Designing a minibinder against the YEATS domain of an AF-9 homolog

The site on the YEATS domain of the Protein AF-9 homolog from Gibberella zeae posed a mixed chemical problem. Its strands and loops set aromatic and aliphatic side chains among charges of both signs, so a binder had to cover nonpolar surface without leaving buried polar groups unpaired. All structures and binding effects here were computed, not measured.

Target sequence: RVKLTQVRRPFIVGSTAKPFSDTNPRPAGIPDNHTHSWQVFVKGLDDTDITYWLRRVQFKLHESIPNYVRMVEGEPGKPFTVEETGWGEFDITIKLYYVNDSGEKPQTLYHYLRLHPYGRNEEEKQAMISSNGEICSWSYEEQLFNEPYEVFYNLLTQG

Starting binder sequence: QPLSREELAQRVLREFARERGLDPDSSGLLVDADFPWEIERNDDDPDSRTSRRSFTLTLVPAQ

The predicted pose of the binder on its target:
């Protein structure tokens, strides 16, 4: 391991949601009580690829959702994404699986899915509604690798 | 030089605005968020060498 060394890598965890409407029609075959399409994702900042250090993400959705444990493998240049429909807000459990050369065990984090405007007051809630009716909820994250193995350190610092 | 927390927040704000189709330089929206400055540790695993720091983005009307 590389002593007294921390490597920092930025990423974003977030979700977007849009209510069904004439410009966002209901897909066929979904439950009648679903009101929104939504997605949850893990991605790099500024479209930066993160698959060189993150090989897989598990998204654990609400247990009522069919196949609620979703495993997404990394594809260079693409976000880790799950797309769904629904009506409710809930915590999504996200498990980060690092590349094999890291020797690092997975780390778990949580993202609260927002379908409706949120904030401390009505002005903040209205600010969350995009011109196309989309609700966005993003967290900026920094992955910290403390004293990484030398092979992984070289991989992280090659660029 | 590593970017400061504020510089990182501004870069993330610009990306967030761009994703929504807004001009980040002319928007009346600001980030008003309580940034967690503390490192989130994986204390449940004593062998873990990974940790995270995070903050949530909230768009607010410009003053």
């Amino acid at each position: 391991r590389v002593k007294l060394t921390q490597v920092r890598r930025p990423f974003i965890v977030g979700s977007t949601a849009k209510p069904f409407s004439d410009t966002n029609p209901r897909p066929a075959g979904i439950p009648d009580n679903h009101t929104h399409s939504w997605q949850v994702f893990v991605k790099g900042l500024d479209d930066t690829d993160i698959t060189y250090w993150l090989r897989r993400v598990q998204f654990k959705l609400h247990e009522s959702i069919p196949n609620y444990v979703r495993m997404v493998e990394g594809e260079p240049g693409k976000p880790f994404t799950v797309e769904e429909t629904g009506w409710g807000e809930f915590d999504i459990t996200i498990k980060l699986y690092y590349v094999n050369d890291s020797g690092e065990k997975p780390q778990t984090l949580y993202h609260y899915l927002r379908l409706h405007p949120y904030g401390r007051n009505e002005e903040e809630k209205q600010a969350m509604i995009s011109s196309n009716g989309e609700i966005c909820s993003w967290s900026y994250e920094e992955q910290l690798f403390n004293e990484p193995y030398e092979v992984f350190y070289n991989l992280l610092t090659q660029g | 030089q590593p970017l400061s927390r504020e510089e990182l927040a501004q870069r993330v704000l610009r990306e967030f605005a761009r994703e929504r189709g807004l001009d980040p330089d002319s928007s009346g929206l600001l980030v008003d968020a309580d940034f967690p400055w503390e490192i989130e540790r994986n204390d449940d695993d004593p062998d873990s060498r990974t940790s995270r720091r995070s903050f949530t983005l909230t768009l607010v009307p410009a003053q």

This 63-residue minibinder, the first baseline, could not be placed reliably on the target. All mutations were made in the binder.

1. Judged against the baseline, serine 51 to leucine conferred diminished predicted binding. The mutation put a hydrophobic side chain in place of a small polar one on the second strand. Neither design docked convincingly, so contacts could not explain the loss.

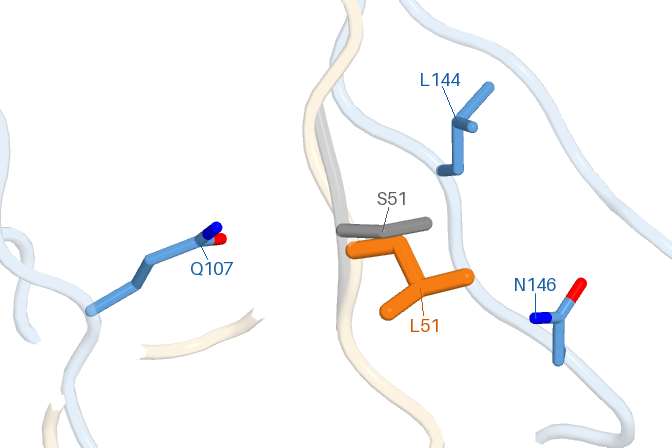
Serine 51 to leucine near target Gln107, Leu144 and Asn146, with the old side chain gray, the new one orange and target residues blue. Throughout, dashed lines are the polar contacts of just the one model drawn; the text follows the consensus of the predictions, so the two can differ.

2. The variant with arginine 20 to tyrosine and aspartate 32 to leucine showed probably poorer predicted binding. The helix and first strand each lost a charge, but the binder's placement remained too uncertain to interpret.

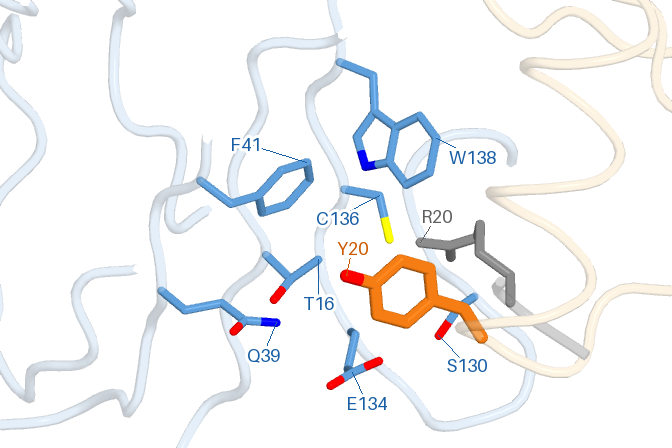
Arginine 20 to tyrosine, with target Thr16, Glu134 and Trp138.

3. With threonine 50 to isoleucine and proline 61 to isoleucine introduced, predicted affinity rose sharply, and this variant became the baseline. A defined complex emerged, in which Ile50 packed against target Tyr98, Glu104, Gln107 and Phe145, while Ile61 paired its backbone with target Glu134. Isoleucine suits strands and supplies the backbone NH that proline lacks, so either mutation could have secured the second strand.

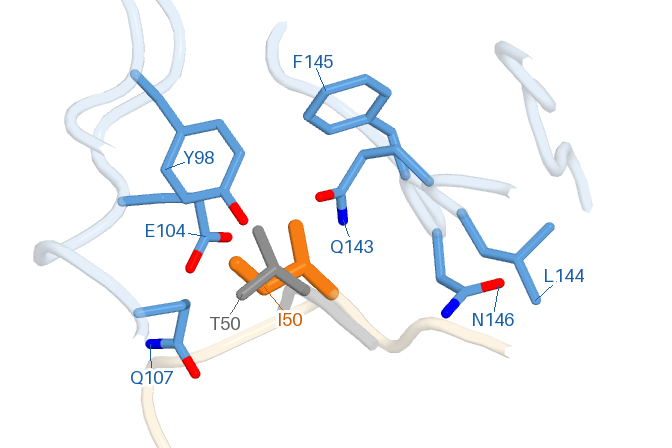
Threonine 50 to isoleucine, with target Tyr98, Glu104, Gln107 and Phe145.

4. On this prediction, glutamate 15 to aspartate made binding about the same, and it was not kept. The shorter helix residue still touched target Leu45 and Trp138 and bonded to the target's Asp46 backbone. A new salt bridge to target Lys43 may have been offset by repulsion from target Asp47.

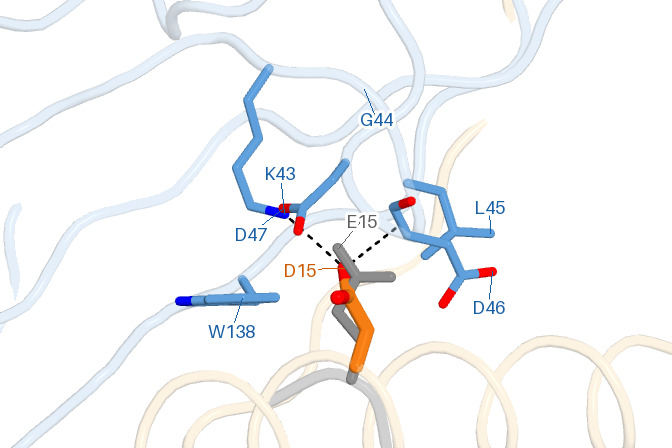
Glutamate 15 to aspartate, with target Lys43, Leu45, Asp46 and Asp47.

5. Against the baseline, leucine 8 to tyrosine, arginine 18 to asparagine and alanine 62 to serine conferred greatly diminished modelled binding. In the helix, Tyr8 added a hydrogen bond to target Tyr140, but Asn18 gave up the salt bridge to target Asp47. Loop residue 62 lost a faint contact with target Met128. The missing charge pair was a plausible cause, though not isolated.

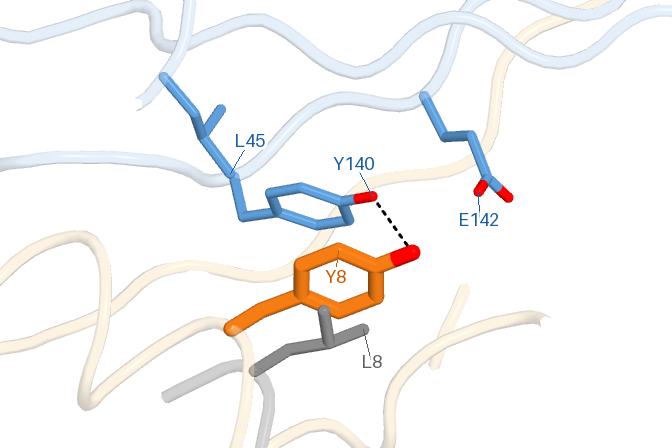
Leucine 8 to tyrosine, with target Leu45, Tyr140 and Glu142.

6. The glutamate 19 to aspartate variant showed far poorer predicted binding. This helix position kept its salt bridge with target Lys43 but no longer rested against target Trp138. Charge alone therefore seemed insufficient: glutamate's extra methylene probably let it serve both partners.

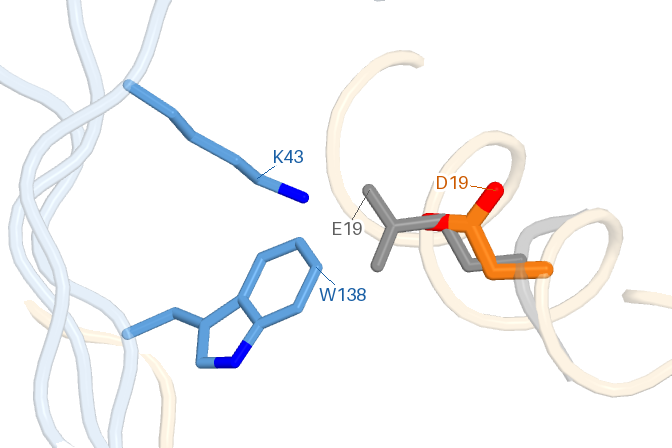
Glutamate 19 to aspartate, with target Lys43 and Trp138.

7. With arginine 49 to leucine, serine 54 to asparagine and threonine 58 to isoleucine introduced, computed affinity rose, and all three entered the baseline. Loop residue Leu49 kept the backbone pairing with target Asn146 while removing a positive charge beside target Arg1. On the second strand, residue 58 shifted from target Tyr118 to target Arg114 and Ser137, and residue 54 stayed against target Glu141. Relieved repulsion or better packing could have explained the gain.

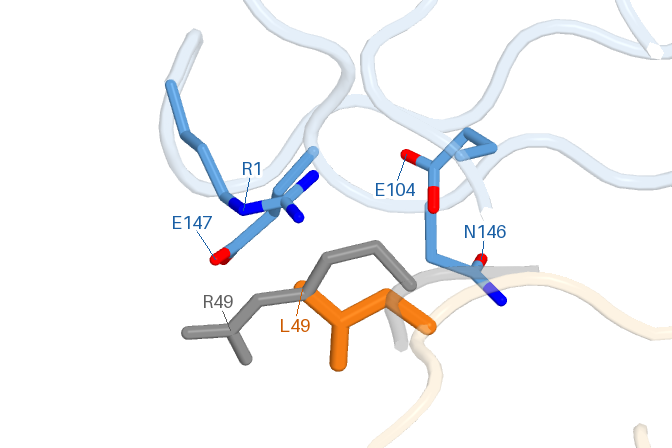
Arginine 49 to leucine, with target Arg1, Glu104 and Asn146.

8. On this prediction, glutamate 19 to tyrosine, leucine 49 to tyrosine and leucine 57 to phenylalanine made binding much weaker. The old residues had engaged target Lys43, Trp138 and Asn146; now the binder had no dependable placement at all. Three added rings may have crowded the interface, or the loss of Glu19 may again have been costly.

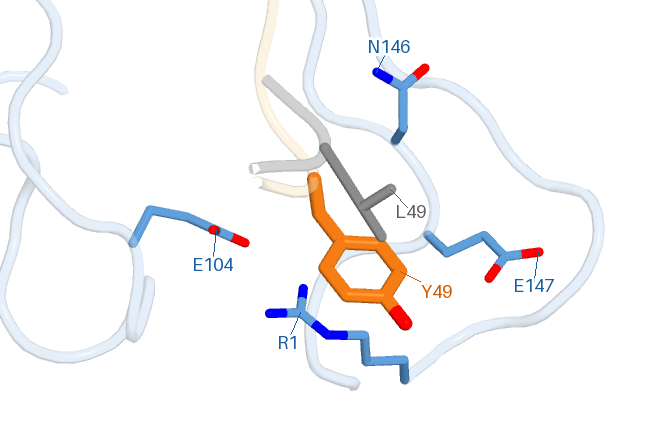
Leucine 49 to tyrosine, with target Arg1, Asn146 and Glu147.

9. Relative to the baseline, arginine 20 to aspartate, isoleucine 50 to valine and leucine 59 to methionine conferred diminished predicted binding. Val50 retained its predecessor's partners, and Met59 added packing against target Cys136 and Trp138. Asp20, however, lost a hydrogen bond to target Thr16 and replaced a salt bridge to target Glu134 with like charges, a likely but unproven contributor.

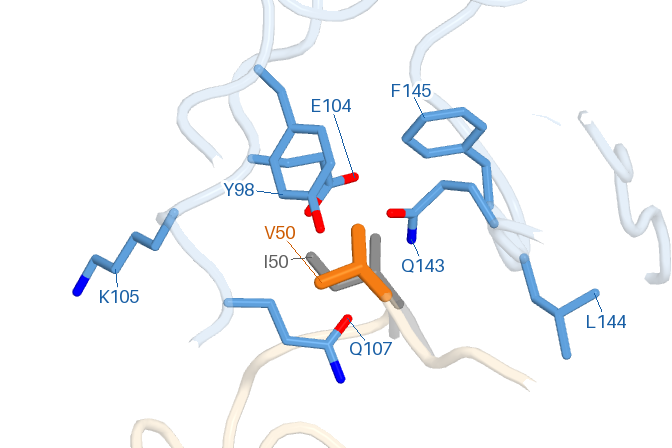
Isoleucine 50 to valine, with target Tyr98, Gln107 and Phe145.

10. The variant combining phenylalanine 16 to isoleucine, asparagine 42 to aspartate and serine 51 to arginine showed essentially unchanged modelled binding and was set aside. Helix residue 16 kept target Trp138 but lost target Cys136, loop residue 42 lost its hydrogen bond to target Pro106, and Arg51 added packing against target Leu144. Small effects may have cancelled.

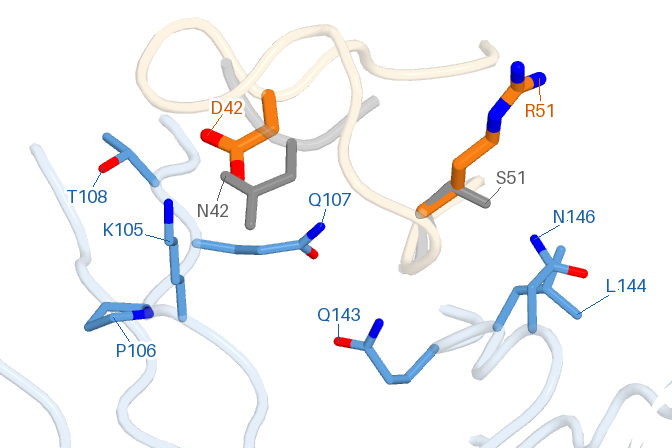
Serine 51 to arginine and asparagine 42 to aspartate, with target Pro106, Gln107 and Leu144.

11. With phenylalanine 16 to serine and arginine 41 to glutamine introduced, predicted affinity fell. Loop residue 41 kept its backbone hydrogen bond to target Gln107. Ser16, like Ile16 before it, touched target Trp138 but not Cys136, so the contacts alone did not explain the drop. A small polar side chain may have covered the indole ring less well.

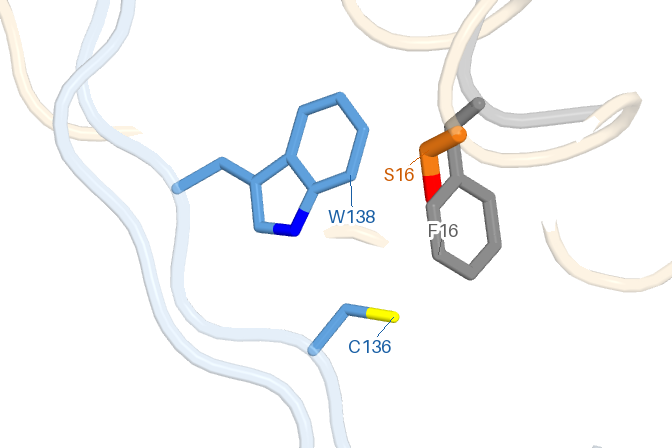
Phenylalanine 16 to serine, with target Cys136 and Trp138.

12. As modelled, alanine 33 to tyrosine, arginine 53 to lysine and isoleucine 58 to leucine made binding slightly weaker. First-strand residue 33 stayed against target Tyr118, which Leu58 now also reached. Lys53 kept its backbone pairing with target Glu142 but lost arginine's salt bridge and packing there, perhaps outweighing the added contact.

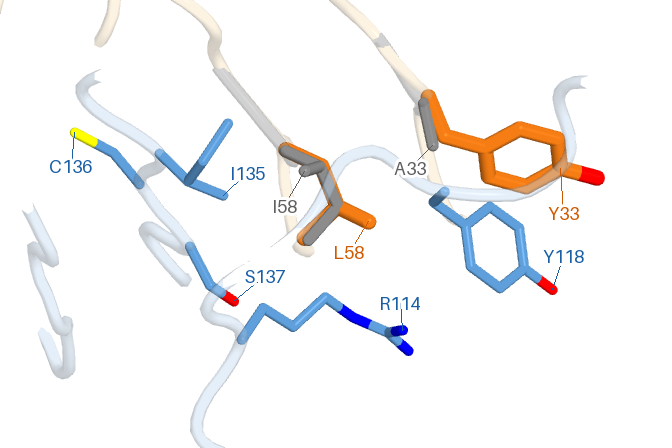
Isoleucine 58 to leucine and alanine 33 to tyrosine, with target Arg114, Tyr118 and Ser137.

13. Judged against the baseline, arginine 11 to phenylalanine and arginine 52 to glutamine conferred diminished computed binding. The helix lost a salt bridge to target Asp46, and the second strand lost one to target Glu141. Phe11 instead leaned on target Leu45, and Gln52 hydrogen-bonded to target Tyr98 and Gln143, but these neutral contacts apparently did not compensate.

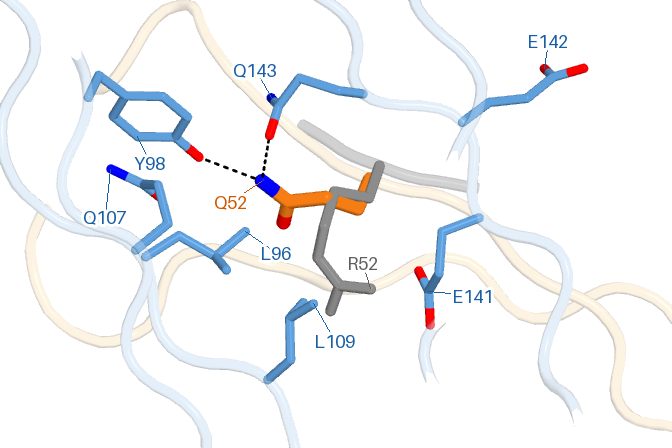
Arginine 52 to glutamine, with target Tyr98, Glu141 and Gln143.

14. The variant with asparagine 42 to aspartate and isoleucine 58 to threonine showed far poorer predicted binding. Asp42 again lost the bond to target Pro106. Thr58 exchanged packing against target Arg114 and Ser137 for hydrogen bonds to target Arg114 and Arg120 and contact with target Ile135. Since variant 10 had tolerated Asp42, position 58 was the likelier cause, although it was not changed alone.

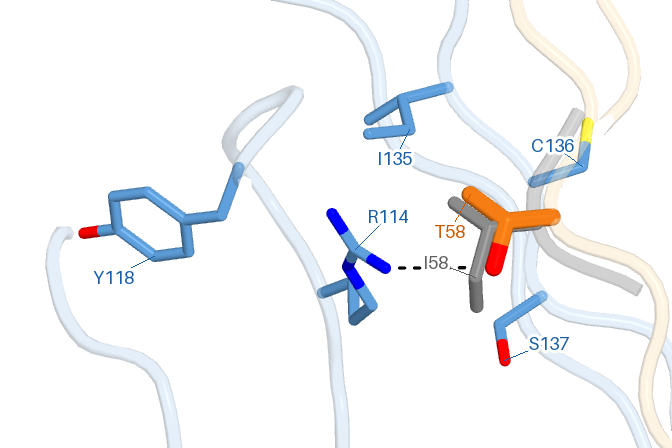
Isoleucine 58 to threonine, with target Arg114, Ile135 and Ser137.

15. With glutamate 15 to methionine, phenylalanine 35 to tyrosine and aspartate 44 to tryptophan introduced, modelled affinity fell. Met15 packed more widely but forfeited polar bonds to target Lys43 and Asp46. First-strand residue 35 left target Tyr118, and loop residue 44 traded a hydrogen bond to target Thr108 for a glancing contact with target Lys105. Any of these losses could have mattered.

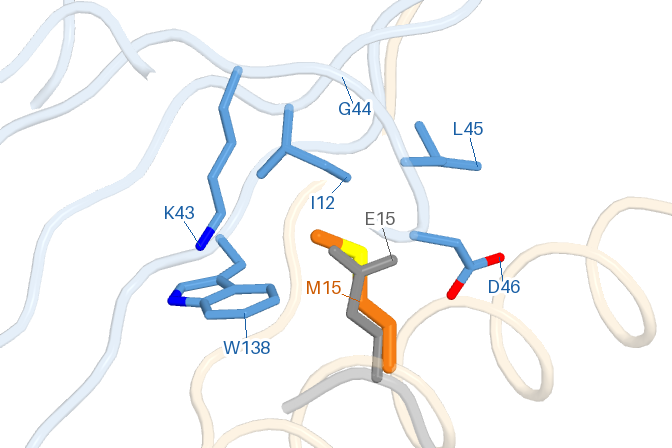
Glutamate 15 to methionine, with target Ile12, Lys43, Leu45 and Trp138.

16. On this prediction, alanine 33 to glycine made binding little different, and the baseline stood. Without its methyl group, residue 33 only grazed target Tyr118, suggesting that alanine's packing there had contributed little.

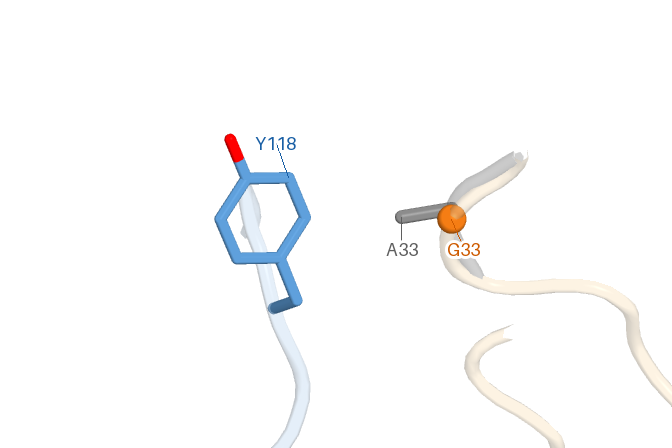
Alanine 33 to glycine, with target Tyr118.

17. Against the baseline, asparagine 42 to aspartate and serine 51 to histidine conferred no appreciable change in predicted binding, and neither was kept. Asp42 lost the bond to target Pro106 and most contact with target Gln107, while His51 added packing against target Leu144 and a hydrogen bond to target Asn146. The backbone bonds of residue 51 persisted, possibly explaining the tolerance.

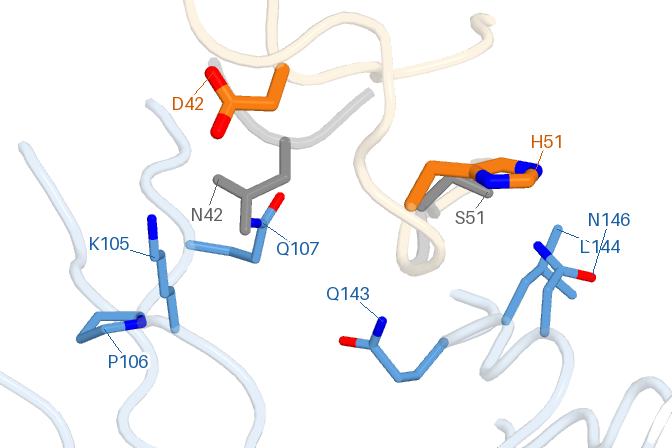
Serine 51 to histidine and asparagine 42 to aspartate, with target Gln107, Leu144 and Asn146.

18. The asparagine 54 to serine variant showed slightly better predicted binding and became the baseline. Both side chains lay against target Glu141, so local contacts did not explain the gain; elsewhere, binder Ser48 and Ile50 picked up contacts with target Gln107 as binder Arg41 and Asn42 lost theirs. This reversion suggested that variant 7 owed its improvement to position 49, position 58 or both.

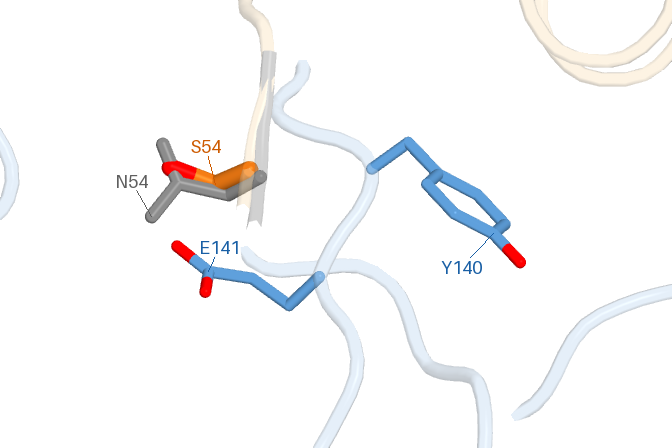
Asparagine 54 to serine, with target Tyr140 and Glu141.

Variant 18 was the best design overall, with a confidently modelled interface and far better predicted binding than the start. It carried arginine 49 to leucine, threonine 50 to isoleucine, threonine 58 to isoleucine and proline 61 to isoleucine.

Final binder sequence: QPLSREELAQRVLREFARERGLDPDSSGLLVDADFPWEIERNDDDPDSLISRRSFTLILVIAQ

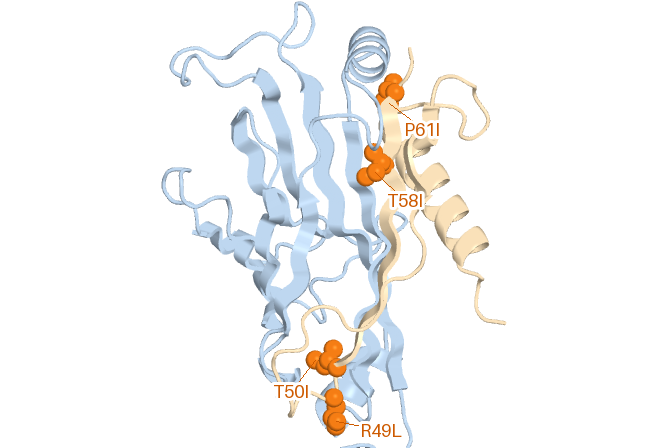
The final complex, with the target pale blue, the binder pale orange and side chains that differ from the start as orange spheres.

The predictions favored a binder whose residues 49 to 61 paired backbone to backbone with the target from Asn146 to Glu134. Along that stretch they favored leucine at 49 beside target Arg1, isoleucine at 50 against target Tyr98 and Phe145, and isoleucine at 58 and 61, although these preferences came from combined mutations. Serine was slightly preferred to asparagine at 54, and position 51 accepted larger polar residues.

In the binder's helix, the predictions favored a sizeable hydrophobic residue at 16 and, most clearly, glutamate at 19, long enough to reach both target Lys43 and Trp138. Either acid served at 15. Binder arginines at 11, 18 and 20, and at 52 and 53 on the strand, appeared worth keeping near the target's acids. The changes to avoid, on these predictions, were shortening binder Glu19, putting small polar residues at 16 or 58, placing an acid at 20 opposite target Glu134, and trading salt bridges for nonpolar bulk.